The target is tubulin-specific chaperone A from Saccharomycetales.

Target sequence: MAPSKLDIKVKALQRLLREKTYYAKELDKQQKHLDSMKAGEGDEYEIKKQSELVAESKRMIPELEKKIETHKMELRKILDEYKGDENTELARRLI

Starting nanobody, numbered sequentially along the chain: QVQLQESGGGLVQAGGSLRLSCAASGNIFRLRNIGWYRQAPGKEREFVAAIIGDDNTDYADSVKGRFTISRDNAKNTVYLQMNSLKPEDTAVYYCASSFGDYWGQGTQVTVSS

In silico complex, binder last:
Amino acid sequence: MAPSKLDIKVKALQRLLREKTYYAKELDKQQKHLDSMKAGEGDEYEIKKQSELVAESKRMIPELEKKIETHKMELRKILDEYKGDENTELARRLI
Amino acid sequence: QVQLQESGGGLVQAGGSLRLSCAASGNIFRLRNIGWYRQAPGKEREFVAAIIGDDNTDYADSVKGRFTISRDNAKNTVYLQMNSLKPEDTAVYYCASSFGDYWGQGTQVTVSS
């Protein structure tokens, strides 16, 4: 059975939200690691490398938020035109 | 920078199996979330499977129970085990990093009846 456009978009948005949760947790871990390296007399080169990783990770959050907003907008358009009999409650909670 | 390279494609009879590999290098943080997509001639690219971190997996309904996504962190490689293959699984398979920003060149899978 082929999935509907509604189902495809809902699942894609749910995956993006799971990714955001994952990256937020990973950023927190990476920041704590960096703080520990600085407090524990870590190697200067390794501290620089970890700092760059944290900075890249921080840039990813706004990128992901932008993609989430785009998916929400597309889902709103699908819901505005929706005439089928699928349950739309989950989709409406996500937007 | 992230680089992704698919391998393991080929020709297989219906009912057969293949394992695709997605070798990843570069920014490890962007590599924690990897997905597989496929595109048949004349069709739009469609989602197949994804792994977020080590154990959060998701599958398209059309492949559930037949395909398994997994990863080997020591090798920075994500696998797609494809069992019980059908002619409709014929496509170019791509792996992609987080948010679909980085893609491999693809590997052809052809399932003959």
């Amino acid at each position: 059975m082929a999935p509907s456009k509604l189902d495809i978009k809902v699942k894609a948005l749910q995956r993006l939200l799971r990714e955001k949760t994952y990256y937020a947790k990973e950023l927190d871990k990476q920041q704590k690691h960096l703080d520990s390296m600085k407090a524990g007399e870590g190697d200067e080169y390794e501290i620089k490398k970890q700092s760059e990783l944290v900075a890249e990770s921080k840039r990813m959050i706004p990128e992901l938020e932008k993609k989430i907003e785009t998916h929400k907008m597309e889902l709103r358009k699908i819901l505005d035109e929706y005439k089928g009999d699928e349950n739309t409650e989950l989709a409406r909670r996500l937007i | 920078q992230v680089q992704l390279q698919e391998s393991g494609g080929g020709l297989v009879q219906a009912g057969g199996s293949l394992r695709l590999s997605c070798a990843a290098s570069g920014n490890i943080f962007r590599l924690r979330n990897i997905g597989w997509y496929r595109q048949a001639p004349g069709k739009e690219r469609e989602f197949v499977a994804a792994i977020i971190g080590d154990d959060n997996t998701d599958y398209a309904d059309s492949v559930k129970g037949r395909f398994t996504i997994s990863r080997d962190n020591a090798k920075n490689t994500v696998y797609l085990q494809m069992n019980s293959l059908k002619p409709e699984d014929t496509a170019v398979y791509y792996c992609a990093s987080s948010f679909g920003d980085y893609w491999g060149q693809g590997t052809q899978v052809t399932v003959s009846s």

All structures and binding effects here are computed rather than measured, and may be mistaken.

## Candidate 1

Introduce N33S and G100R into the starting nanobody and what you get is a large improvement in predicted binding. In CDR1, N33 lies against the target's E19 and Y23 and hydrogen-bonds to Y23. The shorter serine keeps both neighbours, holds Y23 through a backbone hydrogen bond and adds a bond to E19. In CDR3, glycine makes no lasting contact, whereas arginine reaches far enough to hydrogen-bond to the target's H71. Either replacement could account for the gain. Both enter the template, the best design so far.

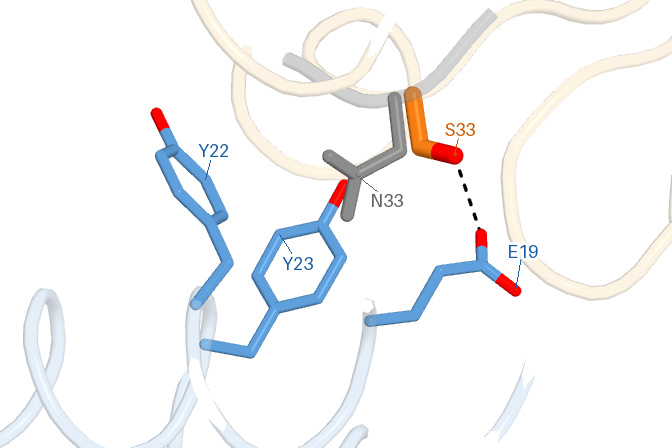
N33S beside the target's E19, Y22 and Y23, with the old side chain gray, the new one orange and target residues blue. These views use one predicted model apiece and draw its polar contacts as dashes; a bond that most other predictions lack is treated as absent in the text.

## Candidate 2

Of the two, the template and the F29L/I52F variant, the better predicted binder is the variant. At CDR1 position 29, phenylalanine touches the target's Y23, E26, Q30 and M60. Leucine keeps the backbone hydrogen bond with Y23 but settles against L53, E56 and M60, a largely aliphatic setting that plausibly suits it. In CDR2, the ring of F52 retains isoleucine's contacts with the target's R18 and E19 and trades Y22 for R15. Although the binder's S33 loses touch with Y23, the pair is carried forward.

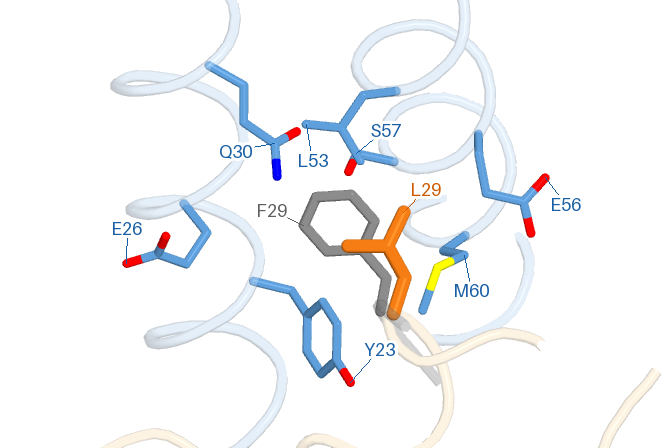
F29L with the target's Y23, E26, Q30, L53, E56, S57 and M60.

## Candidate 3

Per the model, L29N with R30F probably lowers affinity sharply. The small, polar N29 only grazes the target's L53. F30 takes over much of leucine's role, meeting L53, E56, S57 and M60, but a phenyl ring cannot reproduce the salt bridges R30 forms with the target's E56 and E63. Filling the hydrophobic site from the next position along therefore seems insufficient. The template stands.

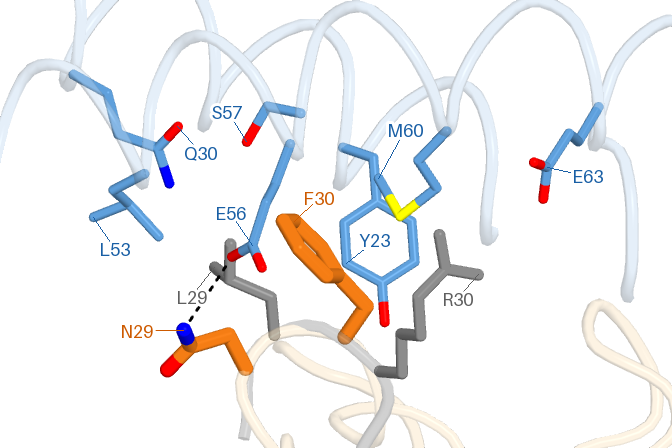
R30F and L29N near the target's Y23, L53, E56, M60 and E63.

## Candidate 4

If R30T, R32L and S98H are made, the nanobody is expected to bind much worse. T30 still touches the target's M60 but forms no salt bridges. In CDR1, R32 lies along the target's Y22 and Y23 and hydrogen-bonds to Y22, while leucine meets only E26. In CDR3, histidine gives up the hydrogen bond between S98 and the target's Y23. With polar contacts lost at every site, no single replacement can be blamed, and none is kept.

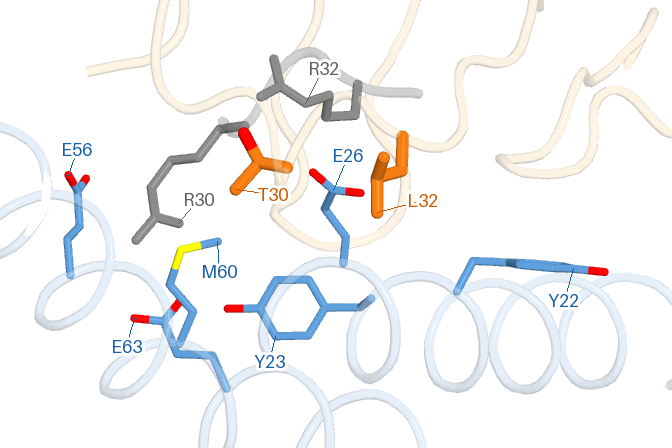
R32L and R30T with the target's Y22, Y23, E26, E56, M60 and E63.

## Candidate 5

Introduce R30E, F52Q and D54L and what you get is a steep decline in predicted binding. The model cannot place this candidate reliably, so only the old contacts are informative. Glutamate would bring negative charge toward the target's E56 and E63, and glutamine removes the ring lying over R15, R18 and E19. D54, in CDR2, merely brushes the target's Y22 and has less to lose. The template is unchanged.

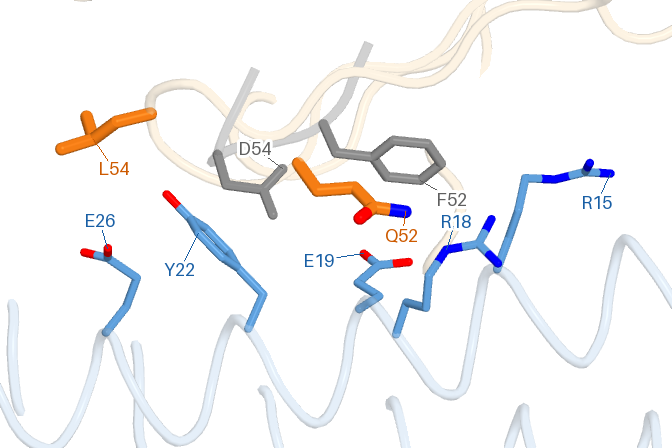
F52Q and D54L near the target's R15, R18, E19, Y22 and E26.

## Candidate 6

Between the template and the F52I/D54G/S98G variant, the better predicted binder is the template, by a wide margin. Isoleucine returns to its original neighbours on the target, R18, E19 and Y22, and leaves R15. G54 makes no stable contact, and G98 lacks the hydroxyl and the bond to the target's Y23. The glycines may also loosen their loops. A new salt bridge from the binder's D58 to the target's R18 does not compensate.

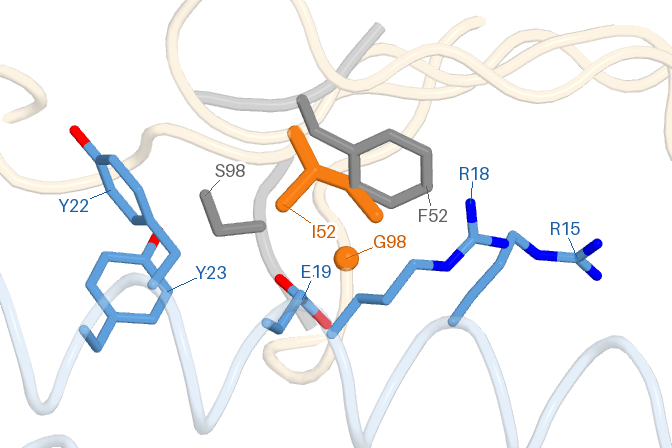
F52I and S98G with the target's R15, R18, E19, Y22 and Y23.

## Candidate 7

According to the model, L29Y with F99Y probably weakens affinity greatly. No dependable pose emerges. In the template, F99 of CDR3 nestles among the target's E19, Y23, M60, L64 and K67, with a backbone hydrogen bond to E19. Tyrosine adds only a hydroxyl, but burying one can be costly without room and a partner. Y29 is likewise larger and more polar than leucine, so either could be responsible. Neither is retained.

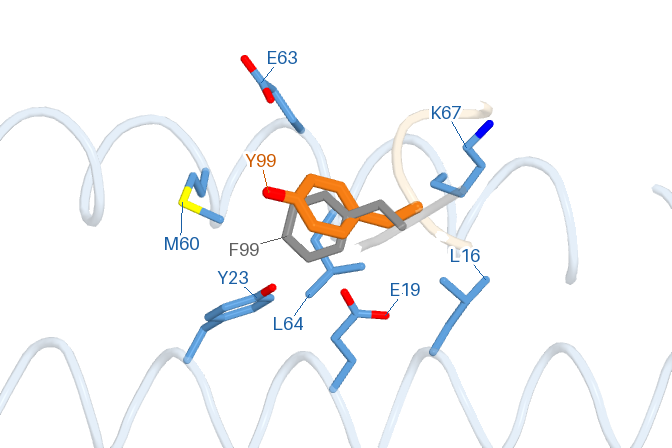
F99Y among the target's L16, E19, Y23, M60, L64 and K67.

## Candidate 8

If F52L and R100I are made, the nanobody is predicted to bind far less well. Leucine still meets the target's R18 and E19 but, like isoleucine, misses R15, which suggests that the ring's breadth is useful. I100 cannot make arginine's hydrogen bond to the target's H71 and finds no regular partner. The binder's S98 also loses its bond to Y23 on the target. The template stays.

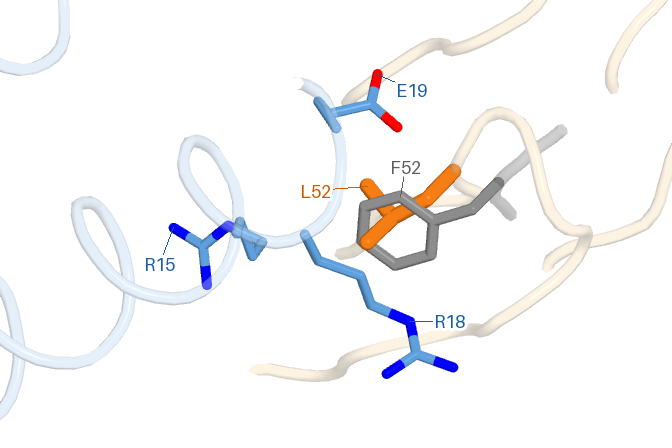
F52L beside the target's R15, R18 and E19.

## Candidate 9

Introduce R30D and D54G and the result is a large drop in computed binding. The complex has no trustworthy arrangement. Since D54 hardly meets the target in this template, charge reversal at position 30 is the likelier cause: aspartate would face the target's acidic E56 and E63, which arginine pairs with. An effect of glycine on the shape of CDR2 cannot be excluded. Both are discarded.

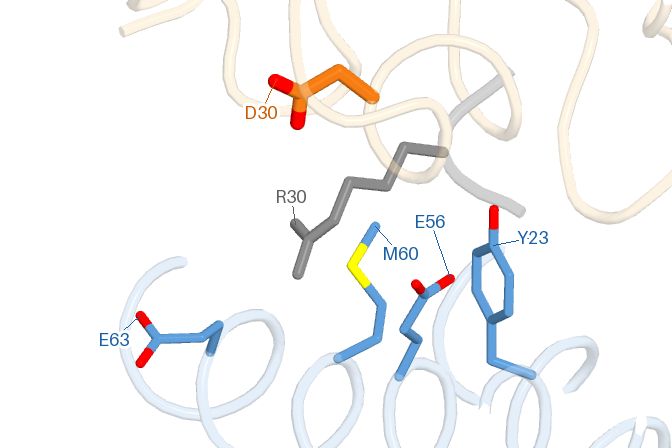
R30D with the target's Y23, E56, M60 and E63.

## Candidate 10

Of the template and the L29F/S33G variant, the template is much the better predicted binder. The nanobody shifts on the target. F29 finds no lasting contact, G33 keeps only a backbone hydrogen bond with the target's E19, and the binder's N27 and R30 lose their bonds to the target's E56. Phenylalanine at 29 is well seated in the starting design, so its detachment here probably depends on the surrounding sequence, perhaps on the glycine.

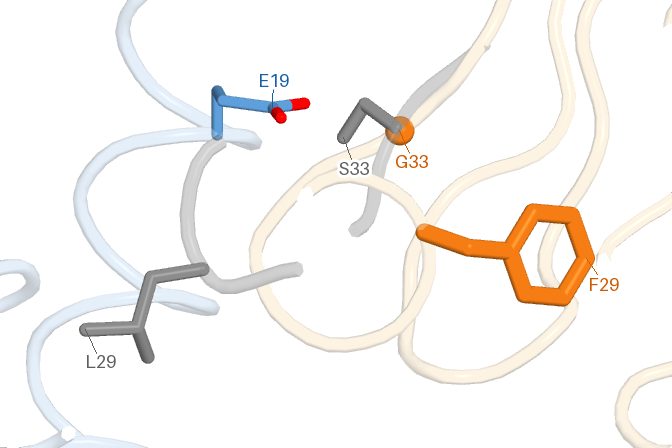
L29F and S33G, with the old binder laid onto the new pose and the target's E19 drawn.

## Candidate 11

Per the model, L29F with R30D probably reduces affinity severely. The binding geometry is too uncertain to read. The replacements remove both leucine's fit against the target's L53, E56 and M60 and arginine's salt bridges to E56 and E63. An acid at position 30 again accompanies an unresolved pose, consistent with repulsion. The template remains.

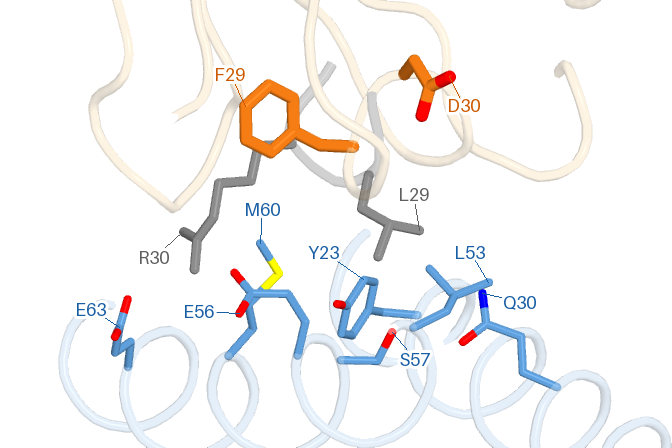
L29F and R30D near the target's Y23, L53, E56, M60 and E63.

## Candidate 12

If I28P, N56Y and D58E are made, the nanobody is expected to bind better. In CDR2, N56 has no regular partner, whereas tyrosine rests against the target's R18. E58 preserves aspartate's salt bridge to the target's R15 and, being a methylene longer, also lies against that residue. The binder's D54 gains a salt bridge to R18. Aromatic faces and carboxylates both complement arginine, which may explain the gain. Position 28 in CDR1 stays clear of the target, so contacts say nothing about the proline. All three join the template.

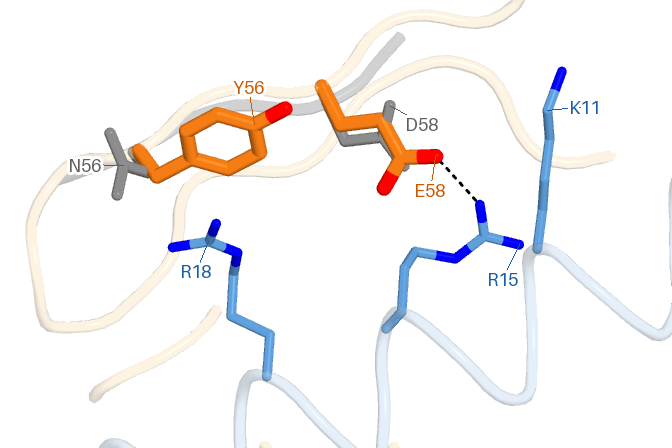
D58E and N56Y with the target's K11, R15 and R18.

## Candidate 13

Introduce R30V, G53I and F99S and what you get is a major decline in predicted binding. The model settles on no convincing complex. Valine cannot bridge to the target's E56 and E63, and serine is too small to fill the space F99 occupies by Y23, M60 and L64. Isoleucine adds bulk in CDR2, where G53 just skims the target's Y22. These effects cannot be separated, and the candidate is dropped.

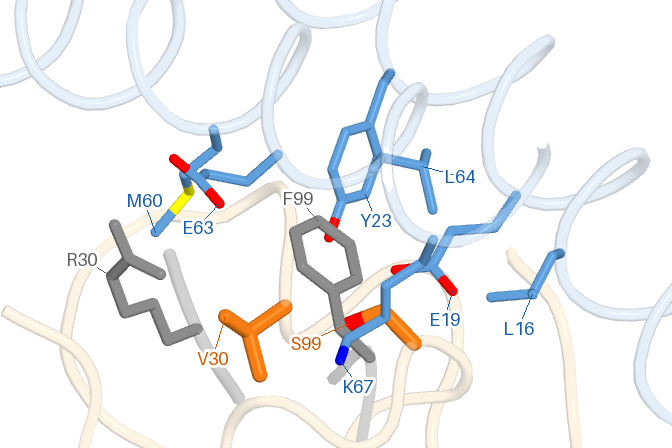
F99S and R30V with the target's E19, Y23, M60, E63, L64 and K67.

## Candidate 14

Of the two, the template and the Y56F/S98N variant, the far better predicted binder is the template. F56 keeps contact with the target's R18 and adds Y22, though the binder's F52 and D54 both let go of R18. N98 loses serine's contact and hydrogen bond with the target's Y23 and only brushes L16 and E19. Histidine and glycine also lose this bond, so serine's particular size and hydroxyl may matter.

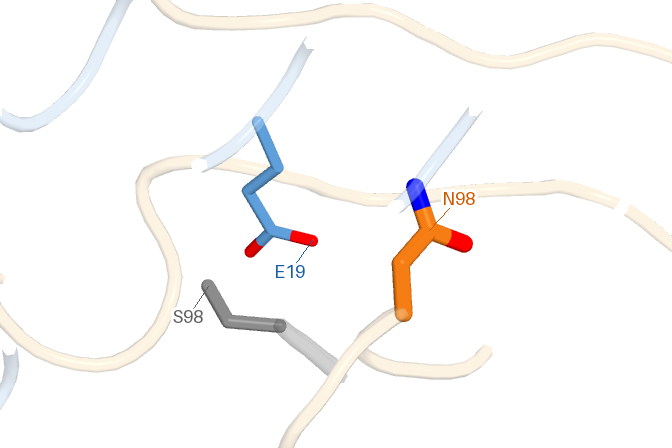
S98N, with the old binder laid onto the new pose and the target's E19 drawn.

## Candidate 15

The model indicates that G53P, D54I and Y56H together probably lower affinity by a large amount. P53 meets the target's Y22, Y23 and E26, I54 exchanges the salt bridge with R18 for contact with K25, and H56 moves from R18 to Y22. The binder's F52 also leaves R15 and R18. CDR2 thus has new partners further along the helix, but these apparently cannot replace its hold on the arginines. The template is retained.

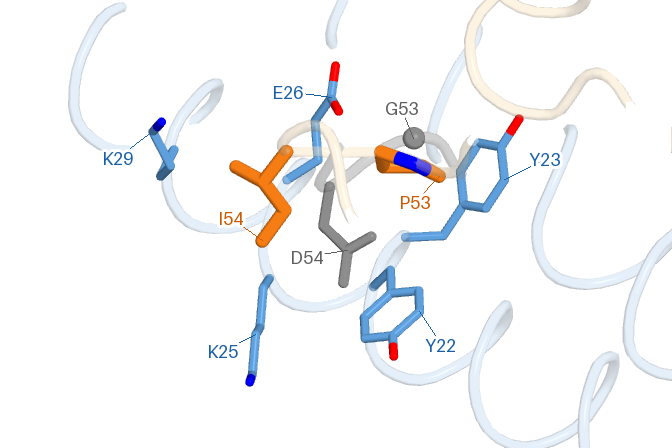
D54I and G53P near the target's Y22, Y23, K25, E26 and K29, with the old binder laid onto the new pose.

## Candidate 16

If N27I, S33G and Y56P are made, the nanobody is predicted to bind much more weakly. In CDR1, isoleucine cannot form the hydrogen bond N27 makes with the target's E56, and G33 loses contact with E19. Proline scarcely reaches the target's R18. The whole pose moves, drawing the binder's L29 away from Y23, L53 and E56, so the cost seems to extend beyond the replaced positions. None is carried forward.

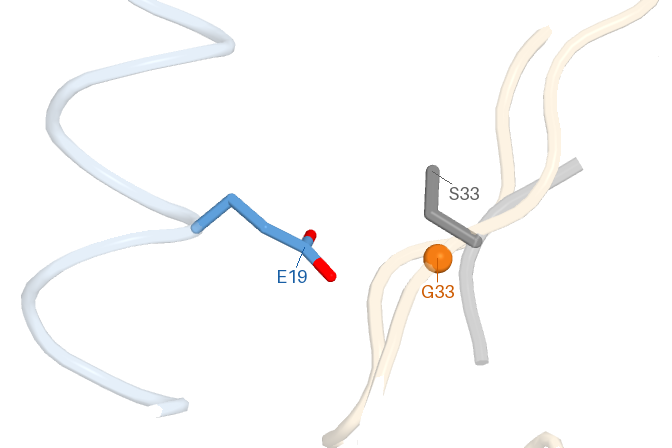
S33G with the target's E19.

## Candidate 17

Introduce L29Y, R32V and F52D and predicted binding falls a long way. Y29 leaves leucine's site and only grazes the target's E56. V32 touches the target's E19, Y22 and Y23 but lacks arginine's hydrogen bond to Y22 and salt bridge to E26. D52 pairs with the target's R18, yet the binder's D54 loses its own bridge there, so the ring's packing is surrendered for little apparent return. The template holds.

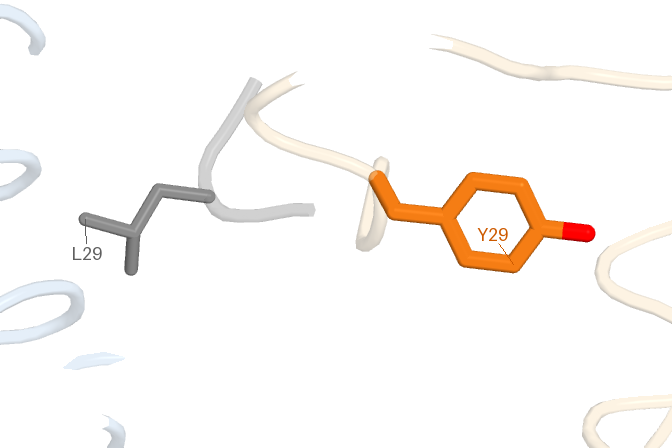
L29Y, with the old binder laid onto the new pose and no target residue near enough to draw.

## Candidate 18

Between the template and the E58Q/F99K variant, the prediction strongly favors the template. The variant cannot be positioned with any assurance. Glutamine keeps glutamate's shape but lacks the charge for a salt bridge with the target's R15. Lysine would put a positive charge by the target's hydrophobic M60 and L64 and close to K67, plausibly a poor substitute for a phenyl ring.

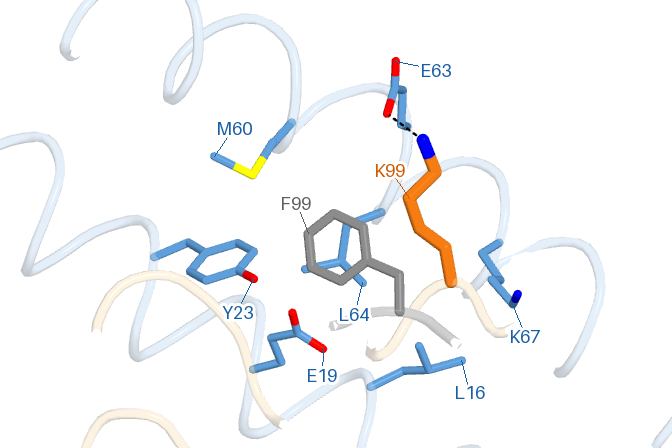
F99K among the target's L16, E19, Y23, M60, L64 and K67.

## Candidate 19

Per the model, S33G with F99S probably lowers affinity substantially. G33 retains only a glancing contact with the target's E19. S99 keeps K67 but loses E19, Y23, M60 and L64. The pose shifts, as it does in every candidate carrying S33G, and the binder's L29 slips off the target's L53 and E56. Shrinking these side chains probably removes support that holds the loops in place. The template is kept.

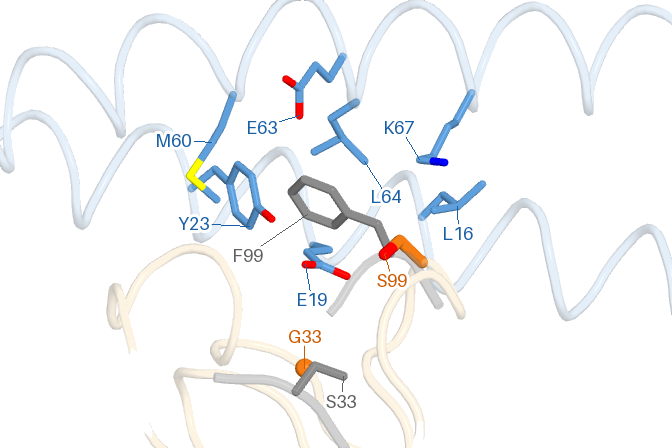
F99S and S33G with the target's L16, E19, Y23, M60, L64 and K67.

## The resulting design

The best design overall is candidate 12, which carries I28P, F29L, N33S, I52F, N56Y, D58E and G100R. It is predicted to bind far better than the starting nanobody, with a confidently modelled interface.

Its sequence: QVQLQESGGGLVQAGGSLRLSCAASGNPLRLRSIGWYRQAPGKEREFVAAIFGDDYTEYADSVKGRFTISRDNAKNTVYLQMNSLKPEDTAVYYCASSFRDYWGQGTQVTVSS

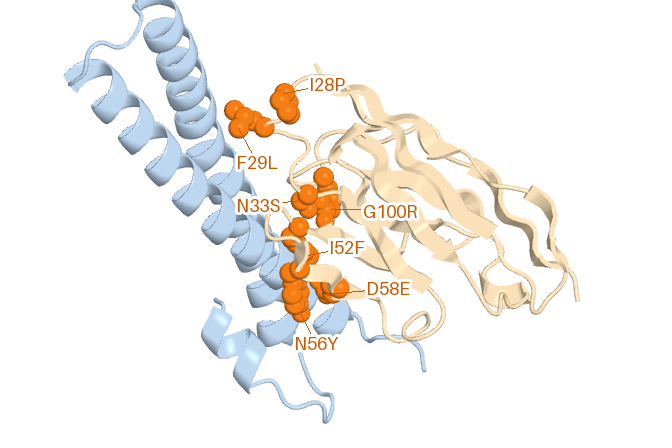
The whole final complex, with the target pale blue, the binder pale orange and the side chains that differ from the start as orange spheres.

## What the target asks of a binder

The predictions favor a binder that matches the charges of this helical surface while covering its hydrophobic middle. Because every candidate combines replacements, the preferences at individual positions are inferences.

Around the target's Y23, L53, M60 and L64, they favor phenylalanine at binder position 99 and leucine at 29. Serines at 33 and 98 sit against the target's E19 and Y23, respectively.

The target's acidic residues call for positive charge and hydrogen-bond donors: R30 for E56 and E63, N27 for E56, and R32 for E26 and the neighbouring tyrosines. The target's R15 and R18 call for rings and acids, supplied by F52, Y56, D54 and E58, with framework F47 also against R15. The binder's D101 pairs with the target's K67, though it lies near E63 too. P28 and R100 arrive with predicted gains but make no steady contact in the final model, so their roles are uncertain.

The predictions argue against giving up arginine at binder position 30, especially for an acid, and against polar side chains at 29 or 99, glycine at 33, and the loss of the ring at 52 or the serine at 98.